Mutations in an antibody Fv designed against a DUF2283 domain-containing protein

Target, a DUF2283 domain-containing protein from Methanomassiliicoccales: MDIVEGIVKKRLEALRSRGDGSSYEDDHMETECGTRGLIRITDRQGEVVGLEFIEPEDLWFDPDAVEEYAETLEDGISVTVIVPDEERLRAEATLREEVGREVKVLSYSEIGKLS

Starting Fv, numbered sequentially along each chain: VH: EVQLVQSGAEVKKPGESLKISCKGSGYTFTKYAIGWVRQMPGKGLEWMGIILPRYSYTRYSPSFQGQVTISADKSISTAYLQWSSLKASDTAMYYCARMKVTILSGRPDIWGQGTMVTVSS VL: DIQMTQSPSTLSASVGDRVTITCRASQSISNFLAWYQQRPGKAPKLLIYKSSTLHSGVPSRFSGSGSGTEFTLTISSLQPDDFATYYCQHMDFFRRPITFGQGTKVEIK

Every structure and binding outcome below is a computational prediction, and none has been measured.

(1) The binder is changed by VH Tyr57Gly/VL Phe32Asn, with no net effect on predicted binding. In the parent, VH Tyr57 in CDR-H2 hydrogen-bonds to the backbone of target His28 and rests against target Met29, while VL Phe32 in CDR-L1 lies against target Val48. Neither replacement keeps a stable contact. In CDR-H3, VH Ile103 picks up target Leu51 and VH Thr102 leaves target Glu68. Either the two rings contribute little in this setting or the new hydrophobic contact offsets their loss. The starting design remains the parent.

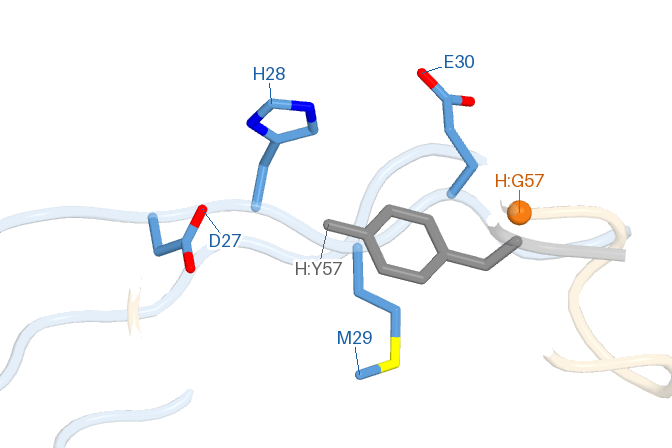
VH Tyr57Gly beside target Asp27, His28, Met29 and Glu30, with the old side chain in gray, the new one in orange and target residues in blue. Dashes in these pictures mark polar contacts in a single prediction; a bond that most other predictions lack is treated as absent in the text.

(2) The verdict on VH Tyr55Asp/VL Ser30Thr is greatly reduced predicted binding. In the parent, the ring of VH Tyr55 in CDR-H2 covers target Met29, Thr31 and Leu59, and VL Ser30 in CDR-L1 hydrogen-bonds to target Glu47. The candidate cannot be placed reliably on the target, so its contacts are unknown. Aspartate removes an aromatic surface and brings negative charge to an acidic region, whereas threonine retains a hydroxyl. The VH mutation is thus the likelier cause, although the two are not tested separately. Both are discarded.

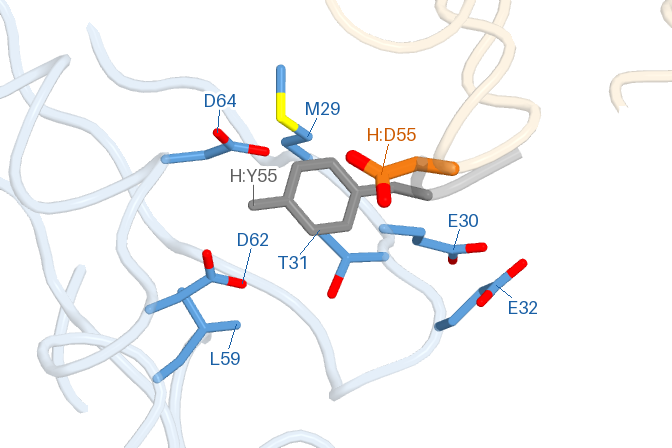
VH Tyr55Asp with target Met29, Glu30, Thr31, Glu32, Leu59, Asp62 and Asp64.

(3) Introducing VL Ser51Ala gives no appreciable shift in predicted binding. This CDR-L2 position has no persistent contact with the target as either serine or alanine, which probably explains why the hydroxyl is dispensable. Elsewhere, VH Leu104 gains target Ile77 and VH Thr102 loses target Glu68. The parent is unchanged.

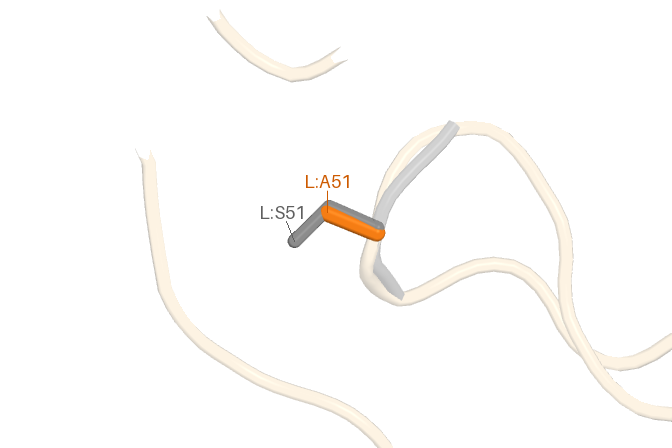
VL Ser51Ala, with the old binder laid onto the new pose and no target residue near enough to be drawn.

(4) If VH Tyr57Phe/VL Arg95Asn is tested, it is expected to come out ahead of the parent. VH Phe57 lacks the hydrogen bond that tyrosine makes to the target His28 backbone, but it stays on target Met29 and extends to Glu30. In CDR-L3, VL Asn95 preserves the arginine's hydrogen bonds to target Asp26 and Asp27 and its packing against Asp27, while giving up packing against Asp26. These hydrogen bonds involve backbone atoms and need no positive charge, so a short amide can plausibly serve. The VH Thr102 contact with target Glu68, the VL Ser30 hydrogen bond to target Glu47 and the VL Lys50 salt bridge with target Asp75 all disappear. The contacts do not readily explain the gain, and neither mutation can be credited alone. Both are carried forward in the new parent.

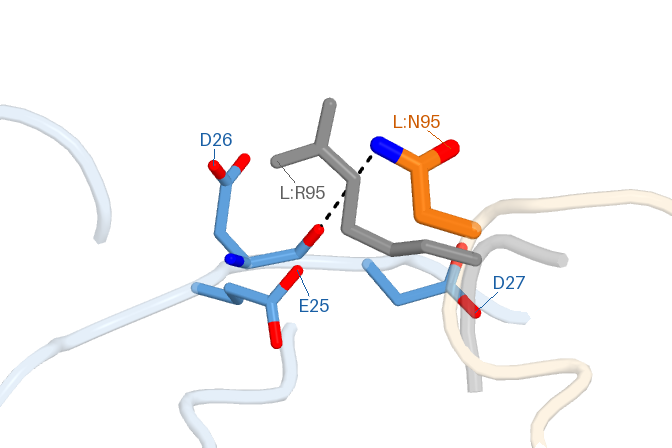
VL Arg95Asn next to target Glu25, Asp26 and Asp27.

(5) The parent is changed by VL Phe94Gln, and a severe impairment of predicted binding follows. VL Phe94 in CDR-L3 sits across the target's strands, against Glu25, Asp26 and Asp27 and against Leu38, Ile39 and Arg40. With glutamine, no dependable binding pose emerges. A flat, rigid ring can bury both hydrophobic side chains and the aliphatic parts of charged ones, which a flexible polar amide does poorly. The ring therefore appears to anchor the complex, and it is retained.

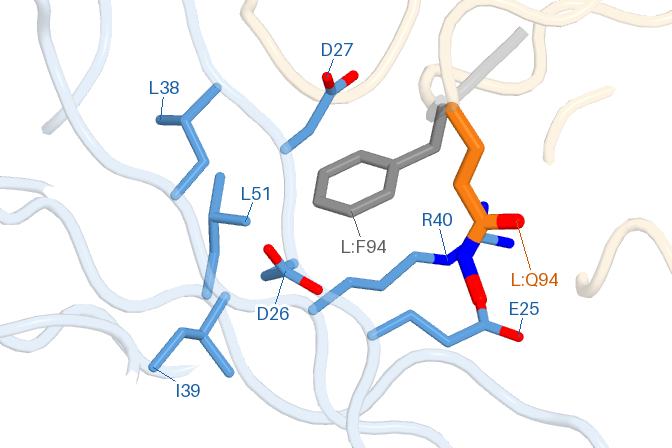
VL Phe94Gln amid target Glu25, Asp26, Asp27, Leu38, Ile39, Arg40 and Leu51.

(6) For VH Val101Gly, the verdict is greatly improved predicted binding. Valine at this CDR-H3 position makes no lasting contact with the target, and glycine only grazes Glu71 on a target helix. VH Phe57 also loses its contact with target Glu30, so the contacts do not account for the gain. One possibility is that glycine, with no side chain and greater backbone freedom, lets the loop settle more favorably against the helix. The candidate becomes the parent.

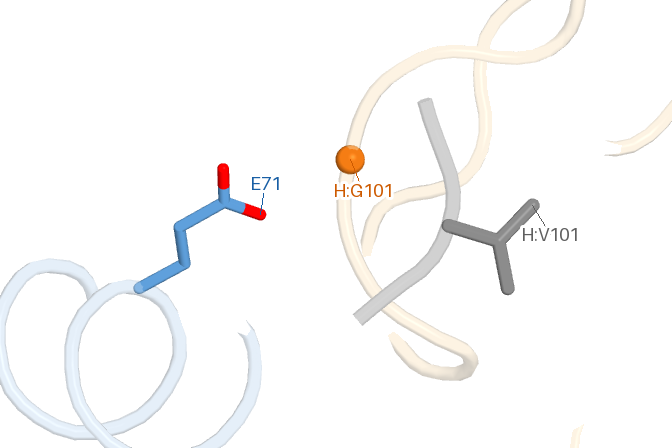
VH Val101Gly near target Glu71, with the old binder laid onto the new pose.

(7) Introducing VH Gly101Ser brings a decline in predicted binding. Like glycine, serine makes only marginal contact with target Glu71, and the added packing of VL Phe32 against target Val48 does not compensate. Both a small polar residue and a branched nonpolar one thus fare worse than glycine. This suggests that the position needs backbone freedom or empty space more than any particular side-chain chemistry. VH Gly101 is kept.

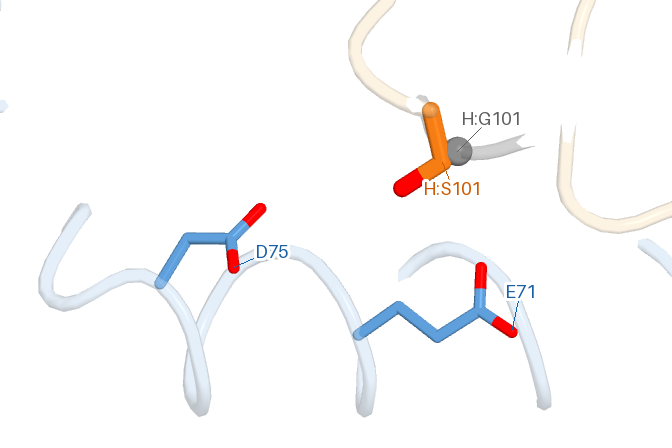
VH Gly101Ser with target Glu71 and Asp75.

(8) When VH Arg107Pro is tested, its predicted binding comes out about level with the parent's. Neither residue engages the target consistently from this CDR-H3 position. In this parent, the loop appears to tolerate both the loss of a positive charge and the backbone restriction imposed by proline. The mutation is not adopted.

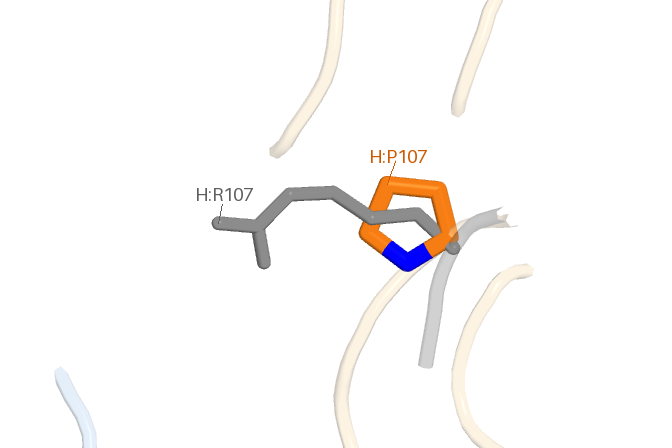
VH Arg107Pro, with the old binder laid onto the new pose and no target residue within drawing range.

(9) The parent is changed by VH Thr102Tyr, which impairs predicted binding. Threonine at this CDR-H3 position rests against target Glu71, whereas tyrosine leaves that helix residue and lies against target Met29. The ring may be too large for the place that threonine occupies, and it reaches a methionine that CDR-H2 already covers. VH Thr102 stays.

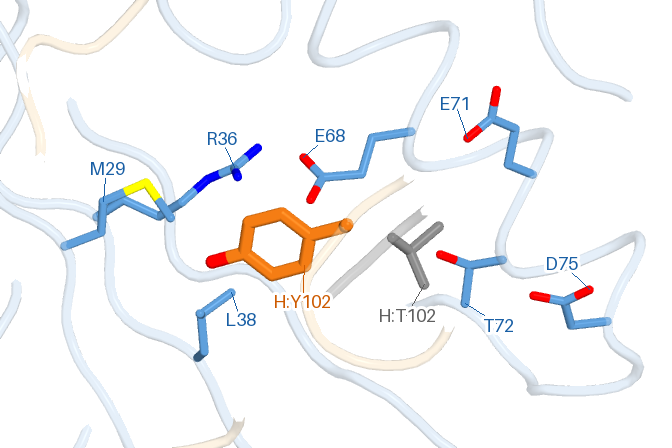
VH Thr102Tyr with target Met29, Arg36, Leu38, Glu68, Glu71, Thr72 and Asp75.

(10) The verdict on VH Leu104Gln/VH Ser105Asp is reduced predicted binding. In the parent, VH Leu104 of CDR-H3 fits into a largely hydrophobic patch formed by target Val48, Leu51 and Ile77 together with Arg40. Glutamine loses Val48 and only brushes the others. VH Ser105 lightly contacts target Asp75, and aspartate does not keep even that contact. Poorer filling of the patch and repulsion between carboxylates are both plausible causes, and this candidate cannot distinguish them. Neither mutation is kept.

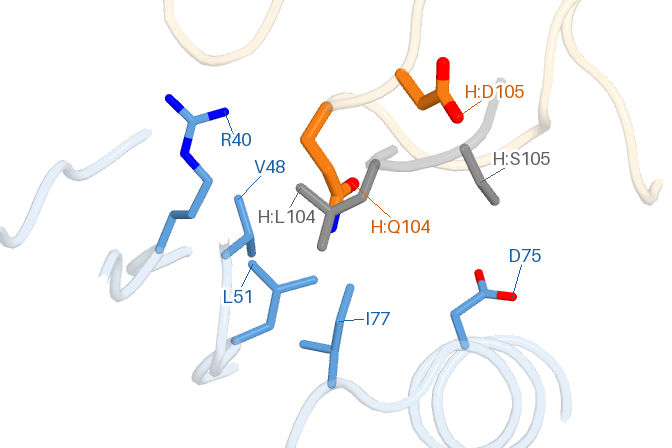
VH Leu104Gln/VH Ser105Asp with target Arg40, Val48, Leu51, Asp75 and Ile77.

(11) Introducing VL Asp92Ala leads to a decline in predicted binding. VL Asp92 in CDR-L3 forms a salt bridge with target Arg40, a basic residue on a mostly acidic surface, and alanine leaves only a glancing contact. Hydrogen bonds appear from the VH Ile103 backbone to target Glu68 and from VL Ser28 to the backbone of target Gly46, but they apparently do not replace the charge pair. The aspartate is retained.

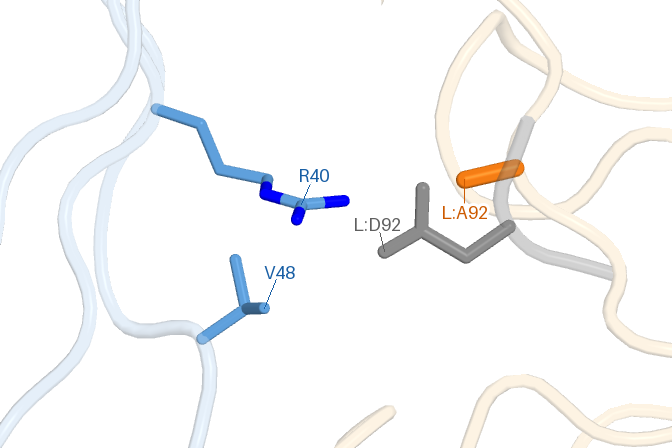
VL Asp92Ala beside target Arg40 and Val48.

(12) If VL Phe94Asn is tested, it is expected to fall far behind the parent. The phenylalanine here contacts target Glu25 to Asp27 and Leu38 to Arg40, as well as Leu51. With asparagine, the binding position is no longer well defined. The shorter amide fares as badly as glutamine in candidate 5, supporting the inference that this site needs a large nonpolar surface. The parent stands.

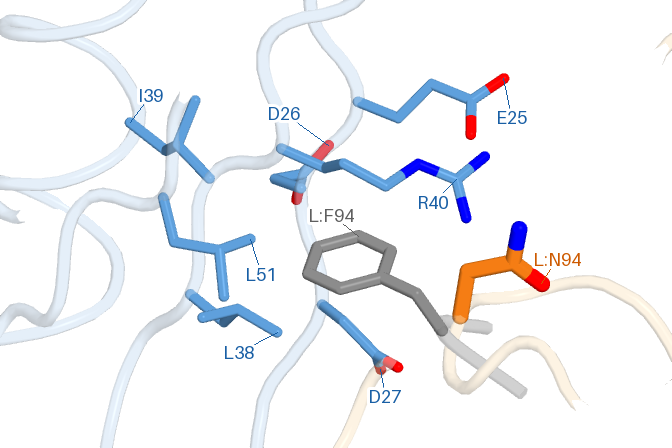
VL Phe94Asn among target Glu25, Asp26, Asp27, Leu38, Ile39, Arg40 and Leu51.

(13) The parent is changed by VH Leu52Tyr, which enhances predicted binding. Both residues lie against target Met29 from CDR-H2. With tyrosine present, neighboring VH Tyr55 extends to target Glu32 and VH Phe57 regains target Glu30. Methionine associates favorably with aromatic rings, and the added ring may also help seat its neighbors along the target strand. This candidate becomes the parent.

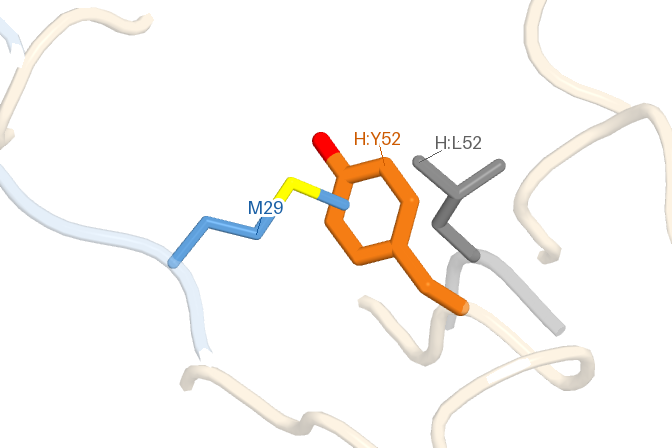
VH Leu52Tyr against target Met29.

(14) The verdict on VH Gly101Lys/VL Phe94Glu is sharply reduced predicted binding. In the parent, VH Gly101 just reaches target Glu71 and VL Phe94 spans the target's strands. The candidate yields no trustworthy arrangement of the complex. Glutamate replaces the ring with a negative charge beside target Glu25, Asp26 and Asp27, and lysine adds bulk where glycine has been preferred. Candidates 5 and 12 suggest that losing the ring would suffice, so the effect of lysine is unresolved. Both mutations are dropped.

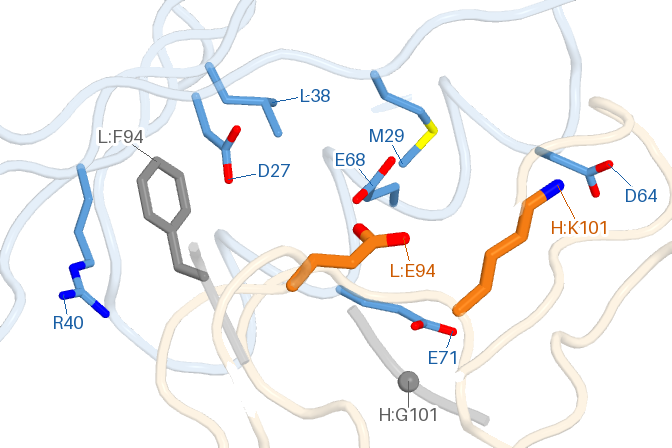
VH Gly101Lys/VL Phe94Glu with target Asp27, Met29, Leu38, Arg40, Asp64, Glu68 and Glu71.

(15) Introducing VH Thr102Val produces a steep decline in predicted binding. Threonine lies against target Glu68 and Glu71 in this parent, whereas valine contacts target Val48 instead. VH Lys31 loses its salt bridge with target Asp64, VH Tyr55 leaves target Glu32 and VL Ser28 loses a hydrogen bond to target Glu47, while VH Arg54 gains packing against target Asp64. Valine is nearly the size of threonine, so the hydroxyl probably matters, perhaps by suiting the acidic helix or shaping the loop. Together with candidate 9, this suggests a need for a residue that is both small and polar. VH Thr102 is kept.

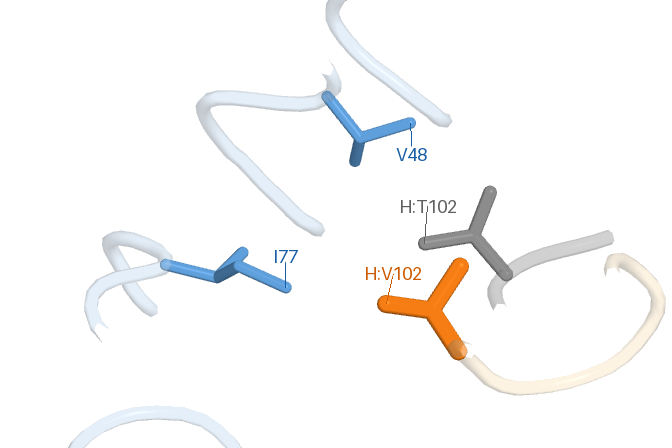
VH Thr102Val with target Val48 and Ile77, the old binder being laid onto the new pose.

(16) When VH Leu104Phe is tested, it comes out far behind the parent in predicted binding. Leucine occupies the patch of target Arg40, Val48, Leu51 and Ile77, but phenylalanine lies against target Asp27, Met29 and Leu38, and the binder shifts on the target. VH Ile103 moves onto target Met29 and VH Arg54 gains packing against target Asp64. The contacts of VH Lys31 with target Asp64, VH Tyr55 with target Glu32 and VH Thr102 with target Glu68 are lost. The ring seems not to fit where leucine does, so hydrophobicity alone appears insufficient. The mutation is not adopted.

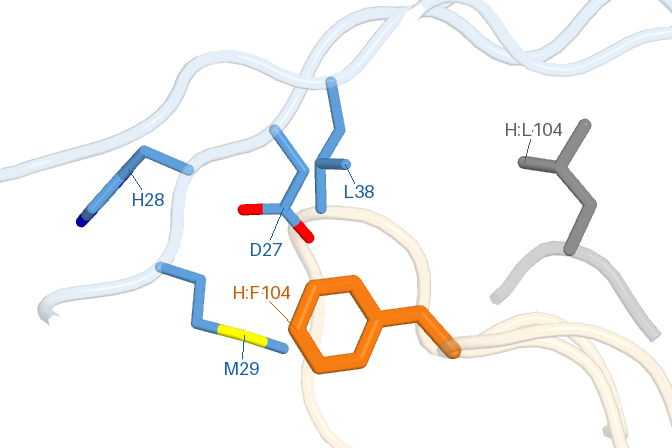
VH Leu104Phe with target Asp27, His28, Met29 and Leu38, the old binder being laid onto the new pose.

The best design overall is candidate 13, which carries VH Leu52Tyr/VH Tyr57Phe/VH Val101Gly/VL Arg95Asn. It is predicted to bind far better than the starting design, and its interface is modelled with confidence.

Final Fv: VH: EVQLVQSGAEVKKPGESLKISCKGSGYTFTKYAIGWVRQMPGKGLEWMGIIYPRYSFTRYSPSFQGQVTISADKSISTAYLQWSSLKASDTAMYYCARMKGTILSGRPDIWGQGTMVTVSS VL: DIQMTQSPSTLSASVGDRVTITCRASQSISNFLAWYQQRPGKAPKLLIYKSSTLHSGVPSRFSGSGSGTEFTLTISSLQPDDFATYYCQHMDFFNRPITFGQGTKVEIK

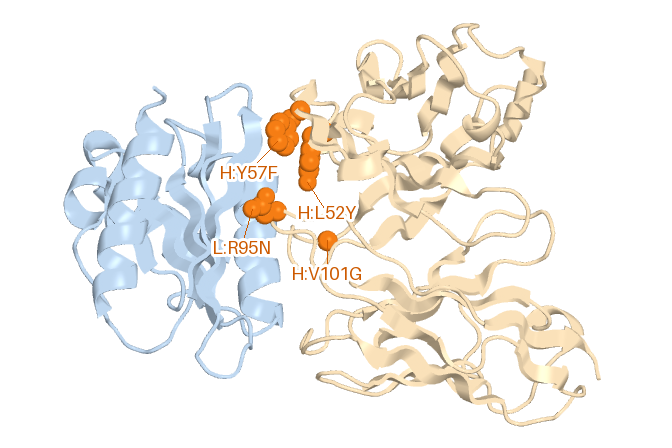
The whole final complex, with the target in pale blue, the binder in pale orange and side chains that differ from the start as orange spheres.

The predictions favor a binder that covers the target's nonpolar patches with side chains of matching shape. These are phenylalanine at VL 94 across the strands, leucine at VH 104 against target Val48, Leu51 and Ile77, and aromatic rings around target Met29. Of those rings, VH Tyr52 is supported by a single mutation, whereas VH Tyr55 and VH Phe57 are assessed only in paired mutations. Beside the acidic helix, the predictions favor glycine at VH 101 and a small polar threonine at VH 102. VL Asp92 is favored opposite target Arg40, and VL Asn95 maintains hydrogen bonds to the strand at target Asp26 and Asp27.

In the final model, VH Lys31, Arg54, Arg59 and Arg107 and VL Lys50 form salt bridges with the target's acidic residues. Only VH Arg107 is mutated, with little predicted effect in a parent lacking its bridge. The predictions argue against polar residues at VL 94, side chains at VH 101, tyrosine or valine at VH 102, phenylalanine at VH 104 and loss of the VL 92 carboxylate. Less certainly, they also disfavor glutamine at VH 104 and new negative charge facing the target's acidic residues.